Mutating an antibody Fv against a DUF3168 protein

The target is a DUF3168 domain-containing protein from Comamonadaceae: MTPPIFKAVNVPAVQAHLRALRGPLRFYAFGMAPQDVQYPYAVWRTAAGTPGNTLSKRPDHDAGLFQIDVYAKPSQGVDTVRAVAIALRDAIEGHAYVTAWRGESVDPQTKNLHVGFDVSWIVFR

The starting antibody, numbered sequentially along each chain, is: VH: QVQLVQSGAEVKKPGSSVKVSCKASGYTFTSYLIHWVRQAPGQGLEWMGWIIPVSGDTQYNEKFKGRVTITADKSTSTAYMELSSLRSEDTAVYYCARRLFSGFYWGQGTTVTVSS VL: DIQMTQSPSSLSASVGDRVTITCKASQNVNFNLAWYQQKPGKAPKSLISSANTLASGVPSRFSGSGSGTDFTLTISSLQPEDFATYFCQQSRSLPYTFGQGTKVEIK

Modelled complex:
């Protein structure tokens, strides 16, 4: 069920942004980021299927649609969140393709900087 | 159009240092890592290290750690590689490169010759 | 360090030939494998990234395949401009490492 997206992004170019010395990669499944997470960090999630698709499809039916969201503190600047998002996008090249670049935004409650993009996972047979 | 333009050829004595520049244009400099790779005459390619221009953080090949310093100047969109304590085996063409979606874009190369 | 071993070290071929170059990694590199073309006196040029993804502007006669430890670059019909040295490179682990190169020469 978890796609190989974590394995694909766990490469040196992403680790340079998202890994503390000896720490785990700050790339979390939706809802799993710690409350005291260090910034920048990123979240991945599977897109919910349409109602018909999830209820009626066989479990082996395929291509994953994933959403990736990157967060940085305001003090780190928009260039930081952009650089992280690009590193993640480049790491999934050959495994998936970007279906939407949702762009940059500011969370109105936290003021954290955000970039989001969507991917379609390429299934190799 | 993406360009990486490097400084000119250098001739150096053993024990001295060289600093090569790499000016980027045609893209957002802070969005991509800058890599340094060298190639001795008739030899293969050897990765030296990188810099993250947005943060200034670096990684070096352990072979060069202690002798190589990579820096970036965001205001001029320019990366630098300095190699110290030069030896004759440091004679090579030095390339900067940045990763783009489908591969590296390479600078034209800078020939550094180390001779007495 | 992950060692990258190319075969053959050199080959001679005629225009129109199918050319196959292999690259073997000493450890699993997943799809984190790129191919470069280099002509004498020039910087390397990207051909393939992520094992099988053609770089922008690269002719479709070039293709890449493989994953893990065994990778192949194929030129389906060799052209005069394809006589060059070809390198593979892994980006799975630091330091990044390159194959020793395969020189493709005119027969």
């Amino acid at each position: 069920m978890t796609p190989p997206i974590f394995k694909a992004v766990n490469v040196p170019a992403v680790q340079a942004h998202l890994r503390a010395l000896r720490g785990p990669l700050r790339f979390y499944a939706f809802g799993m980021a710690p409350q005291d997470v260090q910034y920048p960090y990123a979240v991945w999630r599977t897109a919910a299927g349409t109602p018909g698709n999830t209820l009626s499809k066989r479990p082996d039916h395929d291509a994953g649609l994933f959403q990736i969201d990157v967060y940085a503190k305001p003090s780190q600047g928009v260039d930081t969140v952009r650089a992280v998002a690009i590193a993640l996008r480049d790491a999934i090249e050959g495994h998936a393709y970007v279906t939407a670049w949702r762009g940059e935004s500011v969370d109105p409650q936290t003021k954290n900087l955000h970039v989001g993009f969507d991917v379609s996972w390429i299934v190799f047979r | 159009q993406v360009q990486l333009v490097q400084s000119g050829a250098e001739v150096k004595k053993p024990g001295s240092s060289v600093k090569v520049s790499c000016k980027a244009s045609g893209y957002t400099f802070t969005s991509y890592l800058i890599h340094w790779v060298r190639q001795a005459p008739g030899q293969g390619l050897e990765w030296m290290g990188w810099i993250i221009p947005v943060s200034g953080d670096t990684q070096y090949n352990e072979k060069f750690k202690g002798r190589v310093t990579i820096t970036a100047d965001k205001s001029t969109s320019t990366a630098y590689m300095e190699l110290s304590s030069l030896r004759s085996e440091d004679t090579a063409v030095y390339y900067c490169a940045r990763r783009l979606f489908s591969g590296f874009y390479w600078g034209q190369g800078t020939t550094v010759t180390v001779s007495s | 360090d992950i060692q990258m071993t190319q075969s053959p070290s050199s080959l001679s071929a005629s225009v129109g030939d199918r050319v196959t170059i292999t690259c073997k990694a000493s450890q699993n590199v997943n799809f984190n494998l790129a191919w470069y073309q280099q002509k004498p006196g020039k910087a390397p040029k990207s051909l393939i990234s992520s094992a099988n993804t053609l770089a922008s502007g690269v002719p479709s006669r070039f293709s890449g395949s493989g994953s893990g430890t065994d990778f192949t670059l194929t030129i389906s019909s060799l052209q005069p401009e394809d006589f060059a040295t070809y390198f593979c490179q892994q980006s799975r682990s630091l330091p990044y490492t390159f194959g020793q190169g395969t020189k493709v020469e005119i027969k």

Every structure and binding effect here is a computed prediction, not a measurement.

The first variant combines heavy-chain Tyr32→Phe and Ser102→Arg with light-chain Leu94→Phe. Tyr32 rests against target Ile86 and hydrogen-bonds to Arg89, the Ser102 backbone bonds to target Glu93, and Leu94 lies against target Pro12. The modelled interface deteriorates sharply, and the antibody can no longer be placed reliably. Losing the tyrosine hydroxyl or crowding the interface with larger side chains could be responsible.

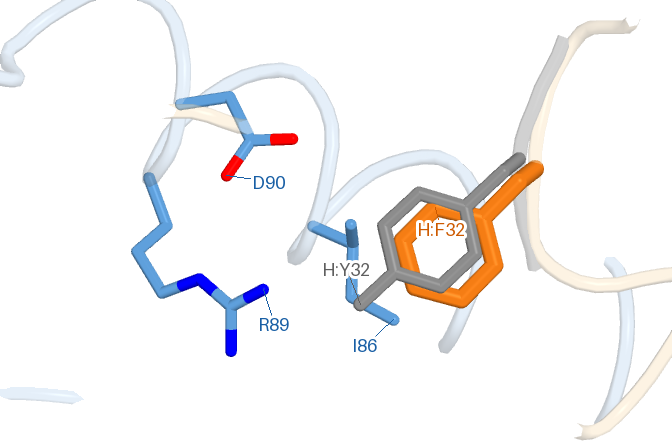
Heavy-chain Tyr32→Phe near target Ile86, Arg89 and Asp90, with the old side chain gray, the new one orange and target residues blue. Throughout, dashed lines are the polar contacts of just the one model drawn; only those that persist from model to model count as bonds in the text.

Next come heavy-chain Tyr32→Ser, Ile52→Arg and Ser102→Lys. Tyr32 and Ser102 have the contacts just described, while Ile52 leans on target Ala16 and His17. The combination is predicted to be very harmful, leaving no dependable binding arrangement. Serine cannot cover Ile86 as a ring does, and arginine may bring too much length and charge to a small helical patch.

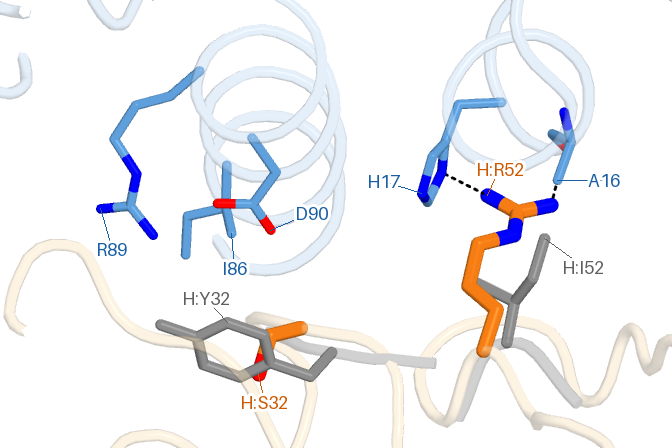
Heavy-chain Ile52→Arg and Tyr32→Ser with target Ala16, His17, Ile86 and Arg89.

Heavy-chain Ser31→Asp is paired with heavy-chain Phe101→Tyr. Ser31 grazes target Arg82, Ala83 and Ile86, and Phe101 lies along target Arg89. This variant underperforms badly in silico, and its position on the target is uncertain. Either the new charge or the added hydroxyl could be at fault.

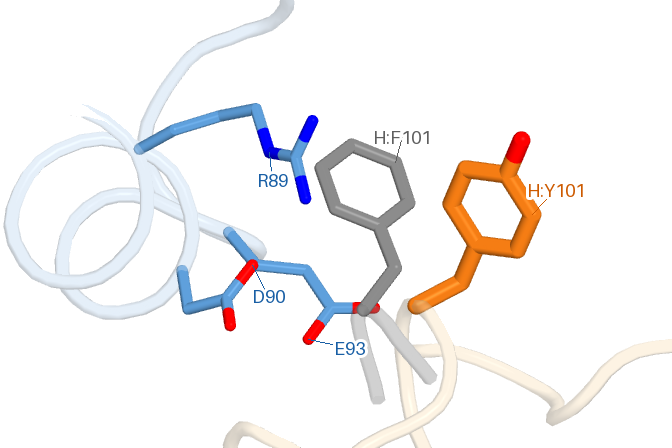
Heavy-chain Phe101→Tyr beside target Arg89, Asp90 and Glu93.

The next variant has heavy-chain Leu100→Gln and light-chain Phe31→Leu. Leu100 makes no lasting contact, whereas Phe31 sits against target His95. The modelled interface improves, and both mutations are carried forward. Gln100 brushes target Asp90, and Leu31 keeps the His95 contact. A polar amide may suit the acidic neighbourhood better than leucine, though these small contact changes do not reveal which mutation matters.

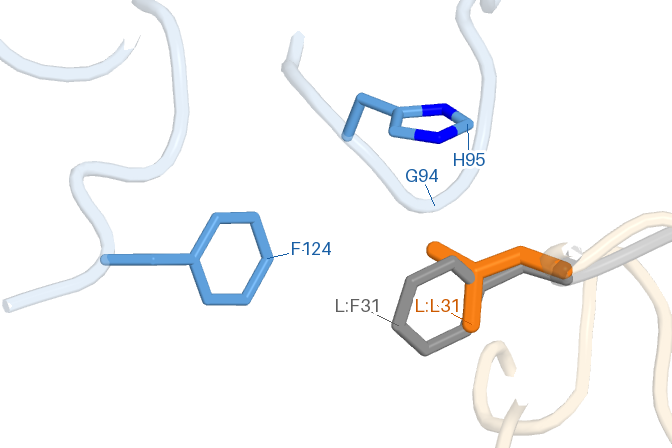
Light-chain Phe31→Leu next to target Gly94, His95 and Phe124.

On that background come heavy-chain Tyr32→Phe and Phe101→Gly, plus light-chain Tyr96→Gln. Tyr32 covers target Ile86, Phe101 now spans target Arg89, Asp90 and Glu93, and Tyr96 meets target Pro12. The predicted harm is large, with no trustworthy complex emerging. Removing two rings probably costs too much contact surface, and glycine may also loosen the heavy-chain CDR3 loop.

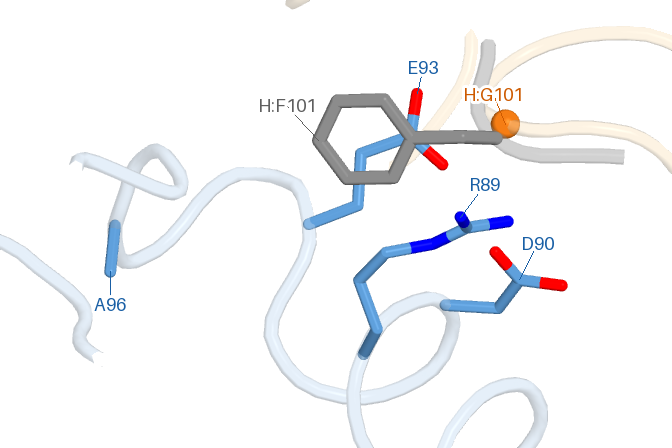
Heavy-chain Phe101→Gly with target Arg89, Asp90 and Glu93.

Another variant makes heavy-chain Ile52→Val, Arg99→Gln and Phe101→Tyr. Ile52 contacts target Ala16 and His17, and Phe101 covers target Arg89, Asp90 and Glu93. Arg99 forms a salt bridge with Glu93 and a hydrogen bond to the Asp90 backbone. The variant outperforms the best design so far in silico, so all three mutations stay.

Val52 only skims its old partners, and Gln99 gives up the arginine's bonds for a faint touch on target Ala13. Tyr101 lies against Asp90 and Glu93, bonding to Asp90 through its own backbone. Elsewhere, heavy-chain Leu33 gains contact with Ala13 and light-chain Arg92 with target Val11, while heavy-chain Ser102 loses its bond to Glu93. The smaller residues at 52 and 99 may let the antibody settle differently, but no mutation can be credited alone.

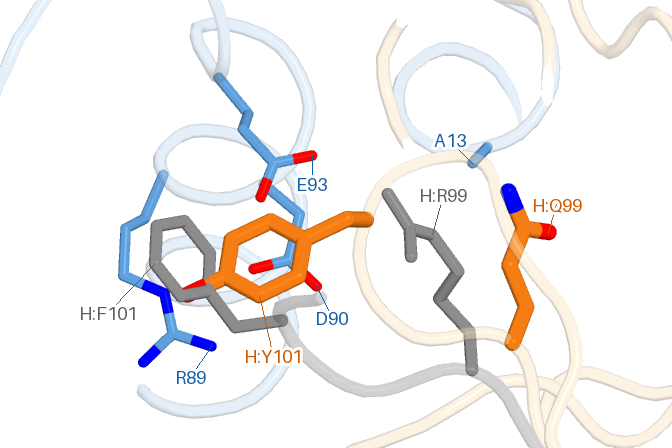
Heavy-chain Phe101→Tyr and Arg99→Gln with target Ala13, Arg89, Asp90 and Glu93.

Heavy-chain Tyr101→Ser and Ser102→Tyr then move the ring one place along the loop. Tyr101 holds target Asp90 and Glu93, while Ser102 just reaches Glu93. The modelled interface deteriorates severely, and no convincing fit is found. Serine probably covers too little at 101, and 102 may lack room for a ring.

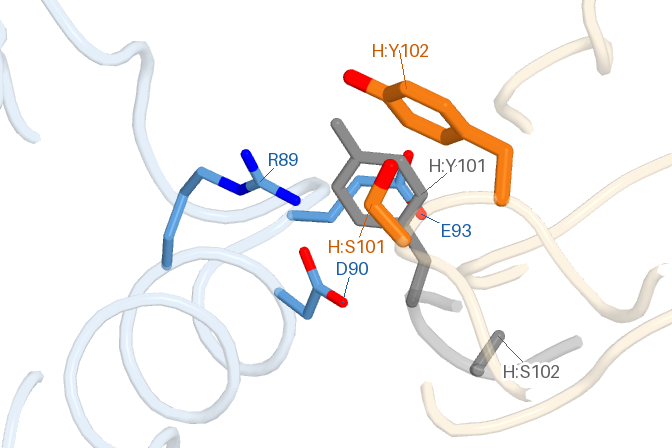
Heavy-chain Tyr101→Ser and Ser102→Tyr near target Arg89, Asp90 and Glu93.

Heavy-chain Ser31→Asp returns, now with heavy-chain Leu33→Phe. Ser31 lightly contacts target Arg82, Ala83 and Ile86, and Leu33 rests on target Ala13. The pair is predicted to be strongly harmful, with the docking left unresolved. Phenylalanine may be too bulky against Ala13. Asp31 is also suspect, having appeared in two poor variants, perhaps because target Asp79 is close enough to repel it.

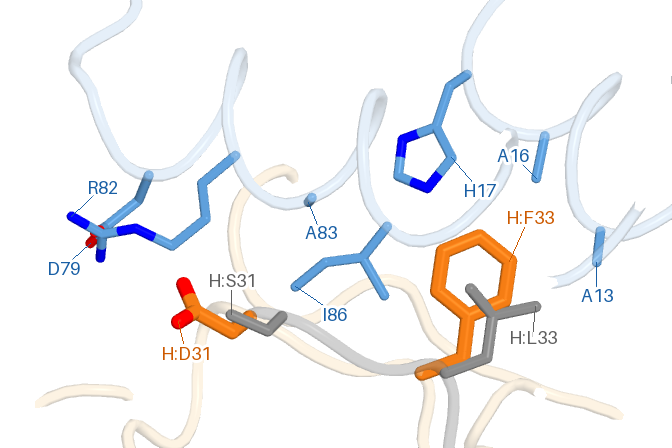
Heavy-chain Leu33→Phe and Ser31→Asp with target Ala13, Asp79, Arg82, Ala83 and Ile86.

In the light chain, Leu31→Val is combined with Leu94→Gln. Leu31 lies over target Gly94 and His95, and Leu94 over target Pro12. In silico, the variant underperforms by a wide margin and has no well-defined placement. Valine may be too short to reach the target loop, and glutamine is probably a poorer partner for proline's nonpolar ring.

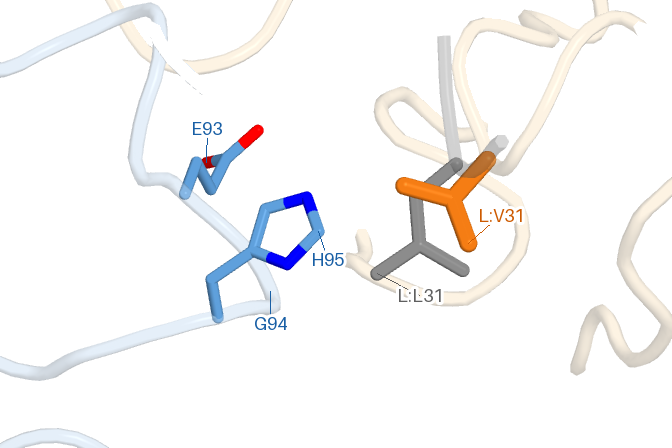
Light-chain Leu31→Val beside target Glu93, Gly94 and His95.

Heavy-chain Tyr101→Trp comes with light-chain Tyr96→Val. The first tyrosine engages target Asp90 and Glu93, and the second target Pro12. The modelled interface deteriorates markedly. Trp101 keeps the backbone bond and both partners, but Val96 has no stable contact with the target. That points to the lost cover on Pro12, although a cost from tryptophan's bulk cannot be excluded.

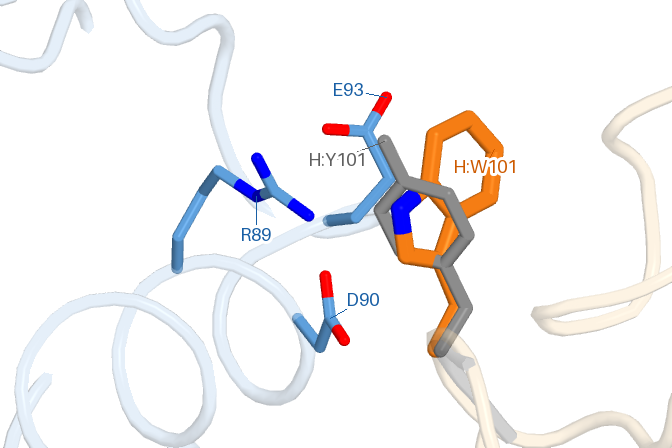
Heavy-chain Tyr101→Trp with target Arg89, Asp90 and Glu93.

The following variant joins heavy-chain Tyr32→Glu to light-chain Asn30→Gly and Leu31→Tyr. Tyr32 touches target Ile86, Asn30 grazes target Lys7, and Leu31 meets target Gly94 and His95. These mutations are predicted to be harmful. Glu32 and Gly30 both drop out of steady contact, and Tyr31 retains only His95. Glutamate is a poor match for greasy Ile86, which may explain part of the loss.

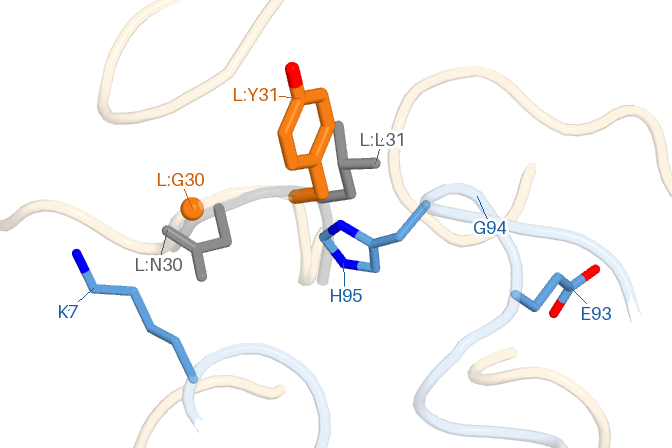
Light-chain Leu31→Tyr and Asn30→Gly near target Lys7, Gly94 and His95.

Next are heavy-chain Val52→Tyr and Tyr101→Ile. Val52 sits at the edge of target Ala16 and His17, and Tyr101 lies against target Asp90 and Glu93. The variant underperforms heavily in silico, with no reliable orientation on the target. A ring may overfill position 52, while branched, nonpolar isoleucine may fit the acidic patch poorly.

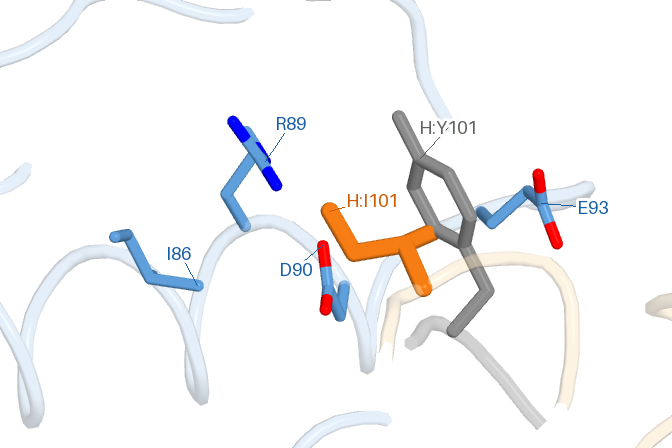
Heavy-chain Tyr101→Ile with target Ile86, Arg89, Asp90 and Glu93.

Heavy-chain Val52→Met is tried with light-chain Leu94→Ile and Tyr96→Glu. Val52 skims target Ala16 and His17, and both light-chain residues press against target Pro12. The result is predicted to be very harmful, and the complex becomes too uncertain to read contacts from. Replacing a ring with a charge beside Pro12 is a plausible cause, though the other mutations may contribute.

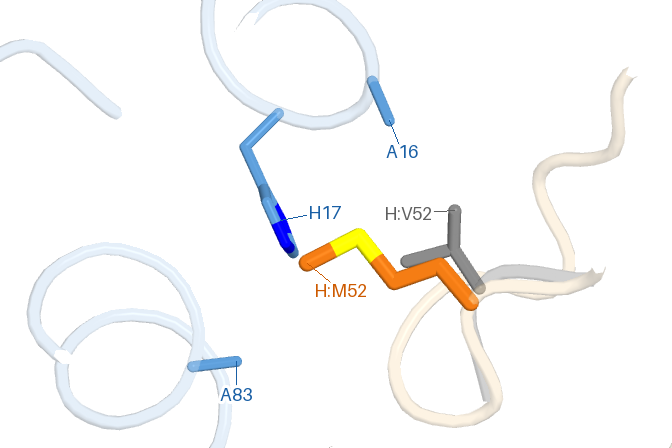
Heavy-chain Val52→Met near target Ala16, His17 and Ala83.

Heavy-chain Val54→Ser and Tyr101→Asn accompany light-chain Ser49→Arg. Val54 contacts target Asp79, Thr80 and Ala83, Tyr101 holds target Asp90 and Glu93, and Ser49, a framework residue, hydrogen-bonds to Glu93. Together they are predicted to be harmless but bring no clear gain, so the best design so far stands.

Ser54 keeps only Asp79. Asn101 preserves the tyrosine's contacts and adds hydrogen bonds to Glu93 and the Asp90 backbone, while Arg49 forms a salt bridge with Glu93. These polar gains may offset the lost packing at 54. Position 101 evidently can do without a ring in this setting.

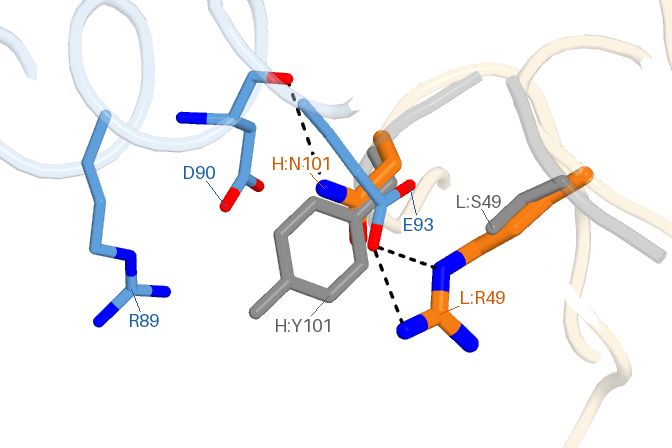
Heavy-chain Tyr101→Asn and light-chain Ser49→Arg with target Arg89, Asp90 and Glu93.

Heavy-chain Val52→Ile, which restores the starting residue, is paired with light-chain Arg92→Asn. Val52 brushes target Ala16 and His17, while Arg92 hydrogen-bonds to the backbone of target Lys7 and lies against Val11. The modelled interface deteriorates greatly. Ile52 makes firmer contact with Ala16, but Asn92 loses both partners and only grazes target Pro12. Asparagine is probably too short to replace arginine, though the reversion may also cost something.

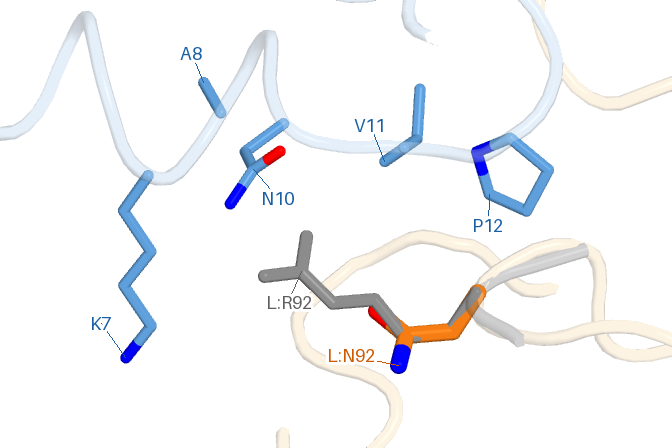
Light-chain Arg92→Asn with target Lys7, Val11 and Pro12.

The best design overall carries heavy-chain Ile52→Val, Arg99→Gln, Leu100→Gln and Phe101→Tyr, plus light-chain Phe31→Leu. It far outperforms the starting antibody in silico, and its interface is modelled with confidence.

Its sequence is: VH: QVQLVQSGAEVKKPGSSVKVSCKASGYTFTSYLIHWVRQAPGQGLEWMGWIVPVSGDTQYNEKFKGRVTITADKSTSTAYMELSSLRSEDTAVYYCARQQYSGFYWGQGTTVTVSS VL: DIQMTQSPSSLSASVGDRVTITCKASQNVNLNLAWYQQKPGKAPKSLISSANTLASGVPSRFSGSGSGTDFTLTISSLQPEDFATYFCQQSRSLPYTFGQGTKVEIK

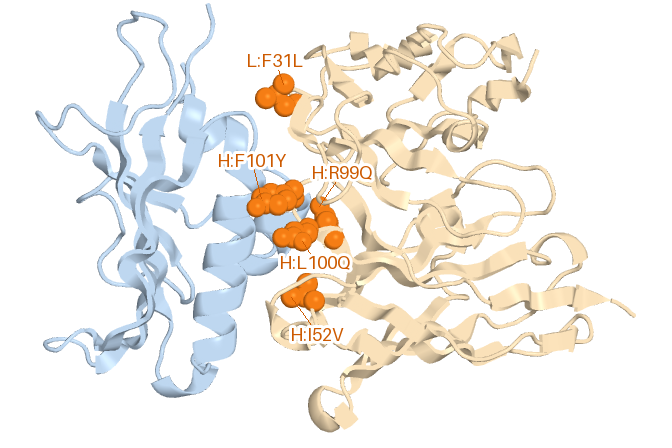
The final complex, with the target pale blue, the antibody pale orange and side chains that differ from the start as orange spheres.

What does this target want from a binder? Mutations always came in groups, so single-position preferences are inferences. The predictions favor nonpolar cover for target Pro12, Ala13 and Ala16, supplied by light-chain Leu94 and Tyr96 and heavy-chain Leu33 and Trp50. Beside these, they favor a compact valine at heavy-chain 52 and a long arginine at light-chain 92 to reach target Lys7 and Val11.

Along the other target helix, they favor heavy-chain Tyr32 against Ile86, Thr30 hydrogen-bonding to Asp79, and Val54 against Thr80 and Ala83. Target Asp90 and Glu93 suit polar partners: tyrosine at heavy-chain 101, or asparagine in the right company, backed by light-chain Ser49, Ser50 and Thr53 around Glu93. Glutamines at heavy-chain 99 and 100 accompany the gains, and light-chain Leu31 covers target Gly94 and His95.

The predictions disfavor acidic residues at heavy-chain 31 and 32, extra bulk at heavy-chain 33, 52 and 102, and glycine, serine or isoleucine at heavy-chain 101. They also argue against shortening light-chain Arg92 or replacing light-chain Leu94 and Tyr96. An extra salt bridge to Glu93 appears optional, while every variant that alters the light-chain cover on Pro12 fares far worse in silico.